A binder at this site had to suit two kinds of chemistry at once. The target, a KTSC domain-containing protein from Thermoactinomycetaceae, presented loops and a helix rich in acidic side chains, right beside a patch of aromatic and aliphatic ones. Charged groups needed partners to repay the loss of their water, while nonpolar groups needed a close fit. All structures and binding effects described here were inferred by computation, not observed.

Target sequence: MHIRFQTPHQYVFIHENVKHLLLVWNKEAARQLYVVEEKEDGLELRYPGETYTEVVLDQVEPVFFRQLQTEDGMESVVLGATFPYRDRLIGMYYNRENPAGYPYFFEIEDGDLKDIPDEEYEEVARTFLTEYPEYVEEVHEG

Starting binder, a 114-residue nanobody: QVQLVESGGGLVQVGGSLRLSCVVSGSSMEIAVLGWYRQAPGKRREMVADISFLGITKYAGSVKGRFTISRDNAKKTSYLQMNNVKPEDTGVYYCRLRGKYGYWGQGTQVTVSS

Modelled complex:
């Protein structure tokens, strides 16, 4: 008798300054969201309830994954963090198969991604690095 | 205008060392991934080394252990330290910056002679 366990895909992201773990079972079309709390010697997962889960997923699920055409070809990127910039919500996206690669930034508006104008882009990226450095470590460490 | 200017190329003896520099202007490069590529005559341009904004490096297998990429964001400069060079290292070396857009330098020739 062979027993196989299907493990979910696991995605860590920061939204509204809260670290989340999103579990995804693609074949079952199932989702589970936890809040990740760091304790002295470990991580604890807390289920935040159905209402919280619906609110967060309504905001991020439509824009959670993106295929990007880059000069190196197509990249699959995933939401790592959201942060405010001049009253706009910005998403930081990264390629999980190349986490040391270039992070991508988009404005999140009404369930869609908008390009950030070239004249703002470097300042948006600098804001992320200088004001949210802990987000970089949290996402890239896993 | 983003510009990348390589320097430090030239003639080097087999087993010798050479350091390439790339000065970046027109971009902060703080979030960028910096790289070095090379092209030998009649061959495709190949990746040699990358360094992320976090300082994480990646090397082509043929140069691992011999070449070291580094960056100095305050000087807006990328470096490629080439040690124990081999004839196969001969080619034109290009600096690359990957940010929102990608940029290439004009290249600097490295020639390894016996």
């Amino acid at each position: 008798m062979h027993i196989r366990f299907q493990t979910p895909h696991q995605y860590v992201f920061i939204h509204e300054n809260v670290k989340h773990l999103l579990l995804v079972w693609n074949k079952e079309a199932a989702r589970q969201l936890y809040v990740v709390e760091e304790k002295e010697d470990g991580l604890e997962l807390r289920y935040p309830g159905e209402t919280y889960t619906e609110v967060v997923l309504d905001q991020v699920e439509p824009v959670f994954f993106r295929q990007l055409q880059t000069e190196d070809g197509m990249e699959s990127v995933v939401l790592g963090a959201t942060f405010p910039y001049r009253d706009r919500l910005i998403g930081m996206y990264y390629n999980r198969e190349n986490p040391a690669g270039y992070p991508y930034f988009f404005e999140i508006e009404d369930g869609d991604l908008k390009d950030i104008p070239d004249e703002e882009y470097e300042e948006v990226a600098r804001t992320f690095l200088t004001e949210y450095p802990e987000y970089v470590e949290e996402v890239h460490e896993g | 205008q983003v510009q990348l200017v390589e320097s430090g190329g030239g003639l080097v003896q087999v087993g010798g060392s050479l350091r390439l520099s790339c000065v970046v202007s027109g971009s902060s490069m703080e979030i960028a991934v910096l790289g070095w590529y090379r092209q030998a005559p009649g061959k495709r341009r190949e990746m040699v080394a990358d360094i992320s904004f976090l300082g994480i490096t990646k090397y082509a297998g043929s140069v691992k252990g011999r070449f070291t990429i580094s960056r100095d964001n305050a000087k807006k400069t990328s470096y490629l330290q080439m040690n124990n060079v081999k004839p196969e290292d001969t080619g034109v070396y290009y600096c690359r910056l990957r940010g929102k857009y990608g940029y290439w330098g004009q290249g600097t020739q490295v020639t390894v002679s016996s």

Residues were numbered sequentially along each chain, not by an antibody scheme. At the start, the binder's CDR1 lay along the target helix bearing E122, A125, R126 and L129, and its CDR2 reached target A100, P103, L129 and V136. CDR3 met the acidic target residues E71, D72 and D118. This design served as the first lead.

Trial 1 made G102A in CDR3, which boosted predicted binding. The glycine had hydrogen-bonded to target E71 through its backbone, whereas the alanine rested against that residue. Binder R98 gained contacts with target E71 and Y104, although others went, including the salt bridge from binder R96 to E71. The methyl group may have filled a small space or steadied the loop. G102A was carried forward.

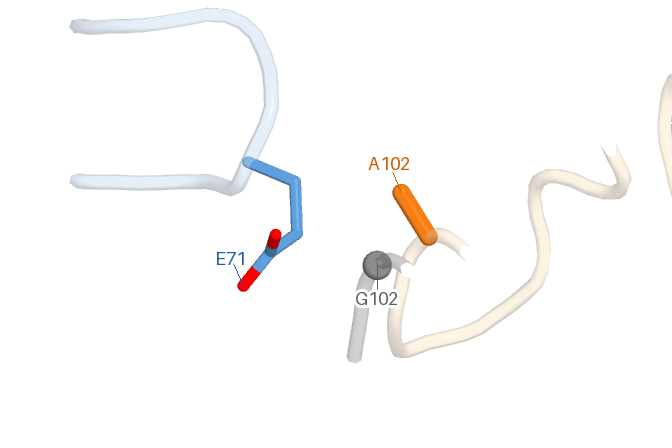
G102A beside target E71, with the old side chain in gray, the new one in orange and target residues in blue. Dashes in these pictures mark polar contacts in a single prediction; some don't hold up in repeat predictions, and the text doesn't count them.

Trial 2 combined R98K and K100R in CDR3, and the pair was predicted to improve binding. Lysine at 98 gave up the arginine's salt bridges to target D72 and E75, but kept a hydrogen bond to Y104 and lay against Y102. Arginine at 100 preserved the salt bridge to target D118 and the contact with Y121, and also hydrogen-bonded to the I116 backbone. Its broad guanidinium group may have suited that cluster of acceptors, though neither substitution was tested alone. Both joined the current lead.

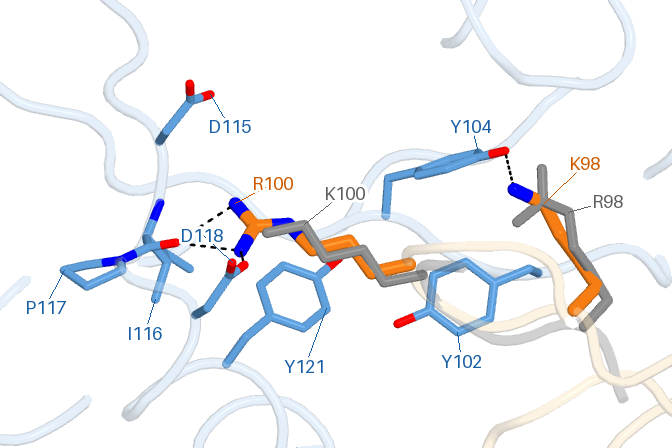
R98K and K100R among target Y102, Y104, I116, D118 and Y121.

Trial 3 introduced S28A, F53L, G99R and R100T, and predicted affinity fell steeply. The variant could not be placed reliably on the target, so its contacts were unknown. Threonine was presumably too short to replace binder R100 at target D118 and I116, but any of the substitutions could have contributed. None was kept.

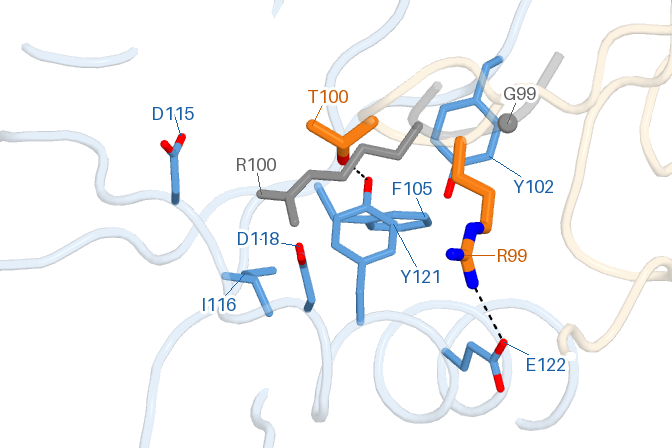
G99R and R100T near target Y102, D118, Y121 and E122.

In trial 4, the V33L, F53Y, R96N and K98S variant ranked below the current lead for predicted binding. In CDR3, N96 lost the salt bridge to target D72, and S98 lost the hydrogen bond to Y104. Binder L33 kept target Y102 but left G101, while Y53 traded V136 for G101 and Y102. Removing positive charge beside an acidic loop was a plausible cost, and the set was dropped.

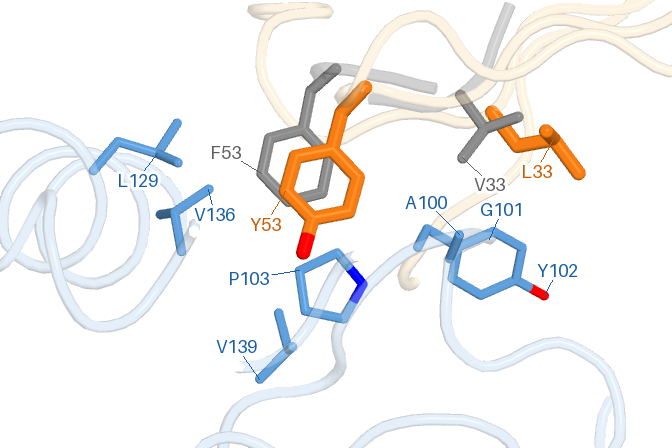
V33L and F53Y near target G101, Y102, P103, L129 and V136.

Trial 5 made S52R in CDR2, which was predicted to leave the binder holding the target less tightly. The arginine kept the serine's contact with target A100 and added a hydrogen bond to N98, while binder I56 lost touch with A100. The new bond may not have repaid the cost of fitting a long, charged chain against this loop. Serine stayed.

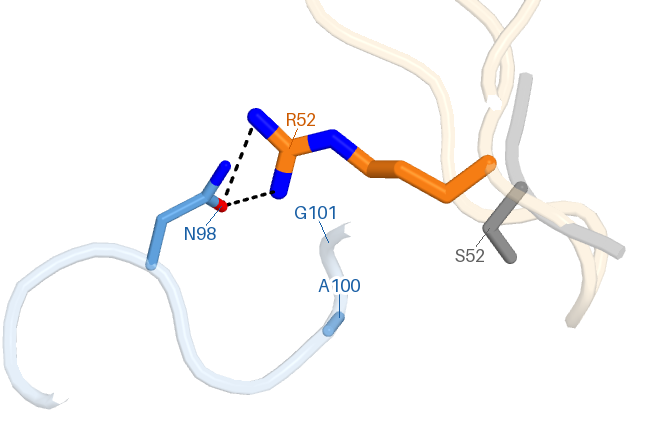
S52R beside target N98, A100 and G101.

Trial 6 put R96I, G99S, R100L and Y101L into the current lead and severely impaired predicted binding. No dependable bound arrangement emerged. The substitutions removed the binder groups that had paired with target D72 and D118, and nonpolar side chains were probably poor partners for those carboxylates. The set was discarded.

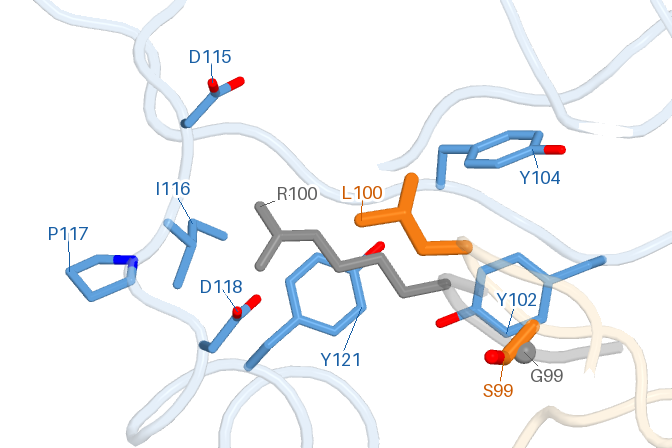
G99S and R100L, laid onto the earlier design's pose, near target Y102, I116, D118 and Y121.

Trial 7 made E30D in CDR1, which made little difference to modelled binding. The glutamate had formed a salt bridge with target R126, whereas the shorter aspartate only grazed R126 and L129. Binder I31 gained contact with target Y102. Either that compensated or the bridge had been worth little, as is common for exposed ion pairs. The current lead was unchanged.

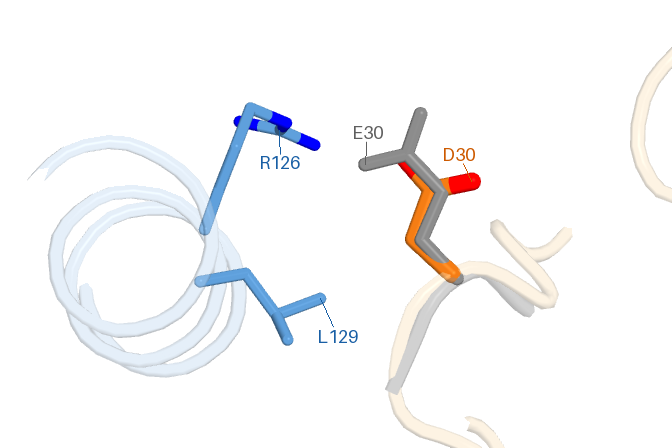
E30D beside target R126 and L129.

Trial 8 combined E30D, I31V, F53V and K58R, and predicted affinity went up. This time binder D30 did bridge to target R126. Where I31 had reached target P103 and F105, V31 sat wholly on the helix, against E122, A125, R126 and L129. In CDR2, V53 kept only L129 of the phenylalanine's partners, and R58 hydrogen-bonded to target N98, where the lysine had made no lasting contact. Binder S28 also gained a hydrogen bond to R126, while some contacts with target A100 and G101 disappeared. The smaller side chains may have let CDR1 settle against the helix, but no single substitution could be credited. All four were carried forward.

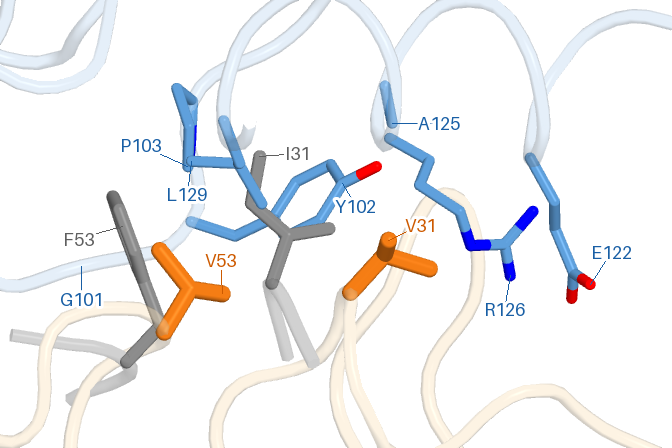
I31V and F53V near target P103, E122, A125, R126 and L129.

In trial 9, the CDR3 variant G99L ranked lower for predicted binding than the current lead. The glycine had merely brushed target Y102, whereas leucine pressed against Y102, Y121 and E122. Across the loop, binder A102 lost its nonpolar contact with target E71, and binder W104 hydrogen-bonded to it. The added bulk may have shifted CDR3, or the backbone may have needed glycine's flexibility. Glycine was retained.

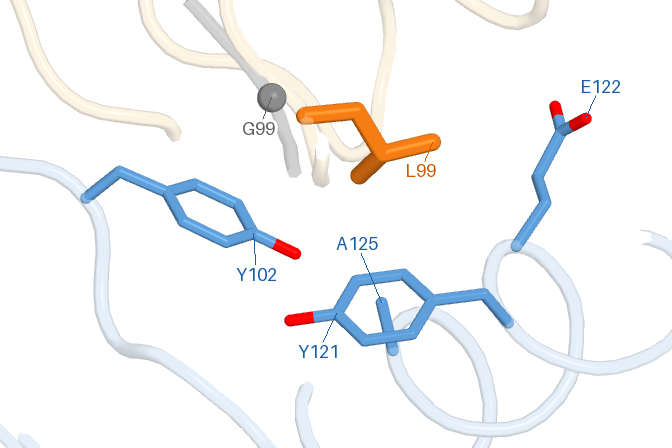
G99L among target Y102, Y121, E122 and A125.

Trial 10 made V31A in CDR1, and the binder was predicted to hold the target less tightly for it. Alanine touched only target A125, giving up the valine's contacts with E122, R126 and L129, and binder S28 lost a hydrogen bond to E122. A lone methyl group was apparently too small to cover this face of the helix. Valine stayed.

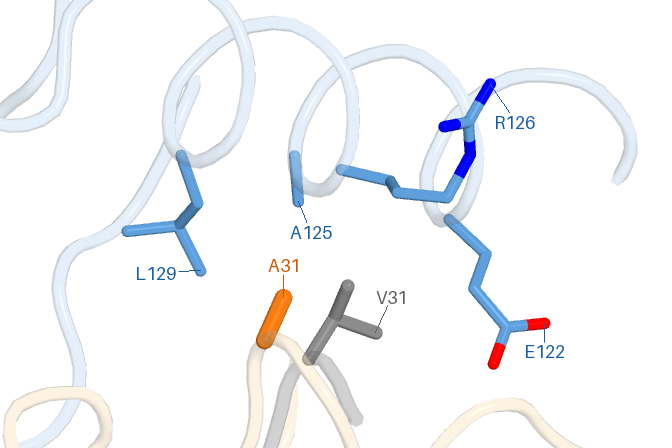
V31A facing target E122, A125, R126 and L129.

Trial 11 swapped V53L and A102P into the current lead and weakened predicted binding. Binder L53 added target Y102 and P103 to its contact with L129. P102 still lay against target E71 but lost the alanine's backbone hydrogen bond to it. Proline has no amide hydrogen and restricts the backbone, which could have explained the result, though the leucine might have shared the blame. Neither was kept.

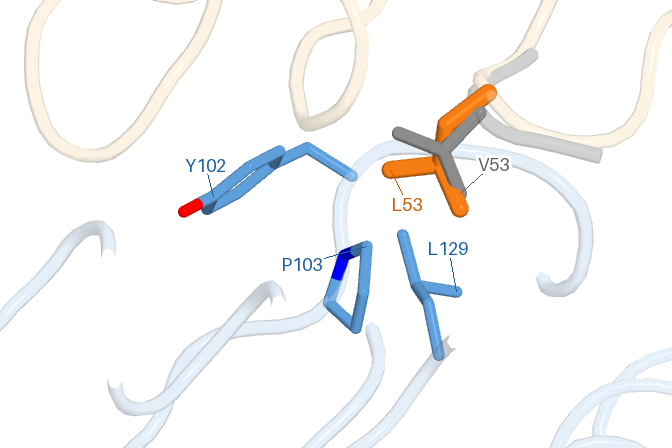
V53L near target Y102, P103 and L129.

Trial 12 paired S28E with R100H, which was predicted to impair binding. Binder E28 kept the backbone hydrogen bond to target E122, but lost the serine's side-chain bonds to E122 and R126. H100 still touched target Y121, but offered D118 a hydrogen bond in place of a salt bridge and no longer bonded to I116. Binder K98 also lost its hydrogen bond to target Y104. Both substitutions made the binder less positive, which likely suited this acidic surface poorly, and both were dropped.

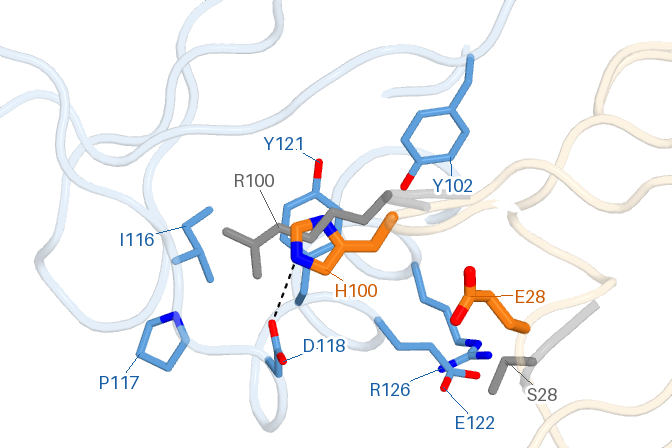
S28E and R100H near target I116, D118, Y121, E122 and R126.

Trial 13 introduced D30R, R96H, G99R and Y101V, and predicted affinity dropped sharply. The modelled placement was too uncertain to yield contacts. D30R reversed the charge facing target R126, while R96H and Y101V replaced the partners of target D72 and D118. Adding arginines was apparently not enough in itself, even against an acidic target. The current lead stood.

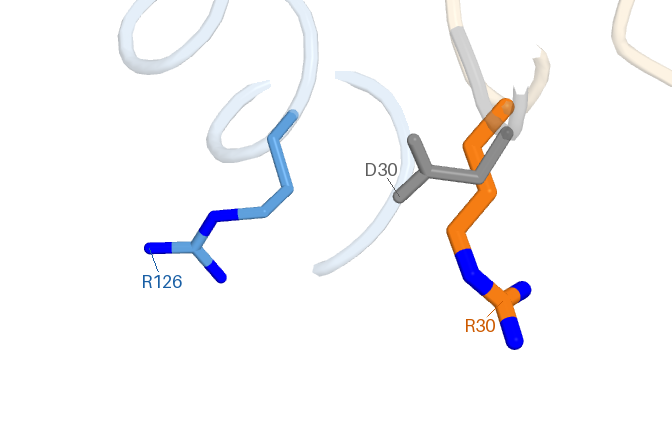
D30R beside target R126.

In trial 14, the S28Q, R58Y, G99M and A102K variant ranked far below the current lead for predicted binding. Binder Q28 lost the hydrogen bonds to target E122 and R126, and Y58 traded the bond to N98 for contact with A100. M99 lay against target Y102 and E122, while K102 left E71 for a salt bridge with D72. Binder D30 also came close to the like-charged target E122. The new contacts probably could not offset the disturbed polar network, and the set was discarded.

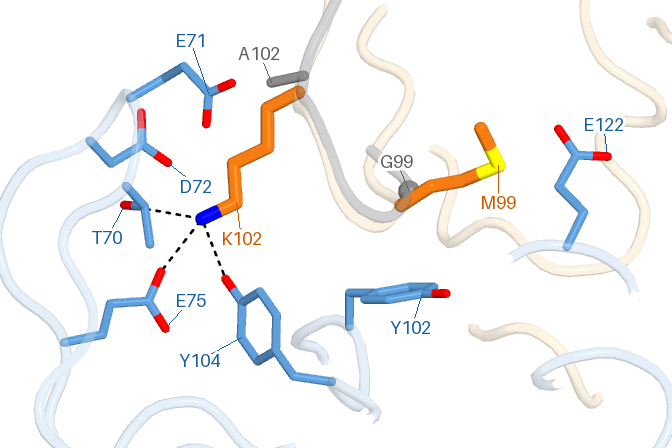
G99M and A102K near target E71, D72, Y102 and E122.

Trial 15 combined S27Q, V31I, V53T and L54V, which left the binder with a much weaker predicted hold on the target. Binder Q27 lost the serine's hydrogen bond to target E122, and S28 lost its bonds to E122 and R126. I31 reached target P103 and F105, keeping only L129 on the helix. The more polar T53 scarcely met L129, while V54 kept V136 and added H140. CDR1 seemed to have loosened from the helix, and none of these substitutions was kept.

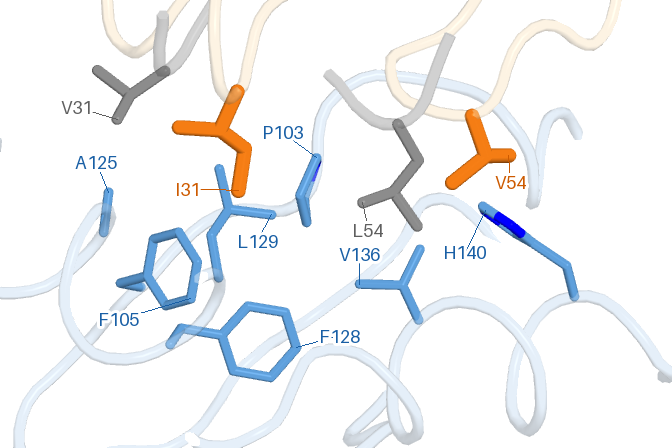
V31I and L54V near target P103, F105, L129, V136 and H140.

The best design overall was the one from trial 8, carrying E30D, I31V, F53V, K58R, R98K, K100R and G102A. It ranked far above the start for predicted binding, and its interface was modelled with confidence.

Final sequence: QVQLVESGGGLVQVGGSLRLSCVVSGSSMDVAVLGWYRQAPGKRREMVADISVLGITRYAGSVKGRFTISRDNAKKTSYLQMNNVKPEDTGVYYCRLKGRYAYWGQGTQVTVSS

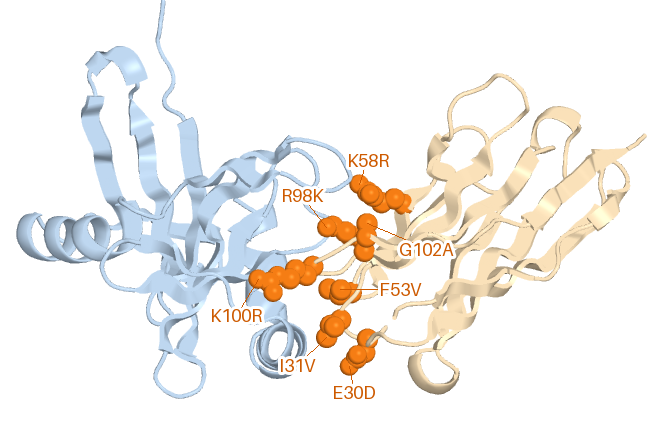
The final complex, with the target in pale blue, the binder in pale orange and side chains that differ from the start as orange spheres.

Taken together, the predictions favored a binder with precisely placed positive charge in CDR3: R96 at target D72, K98 at E71, Y102 and Y104, and R100 at D118, the I116 backbone and Y121. Binder Y101 added a hydrogen bond to D118, and A102 met E71 with both its backbone and a small side chain. In CDR1, they favored small hydrogen-bonding residues at 27 and 28 for target E122 and R126, an acid of either length at 30, and valine at 31 against the helix. Modest nonpolar side chains at 33, 53 and 54 covered target Y102, L129 and V136, and R58 reached N98.

The clearest things to avoid, judged from single substitutions, were leucine in place of glycine 99, arginine at 52 and alanine at 31. Combined substitutions also argued, less directly, against removing the CDR3 charges, enlarging the CDR1 serines or placing proline at 102. Extra contacts alone did not reliably raise predicted affinity.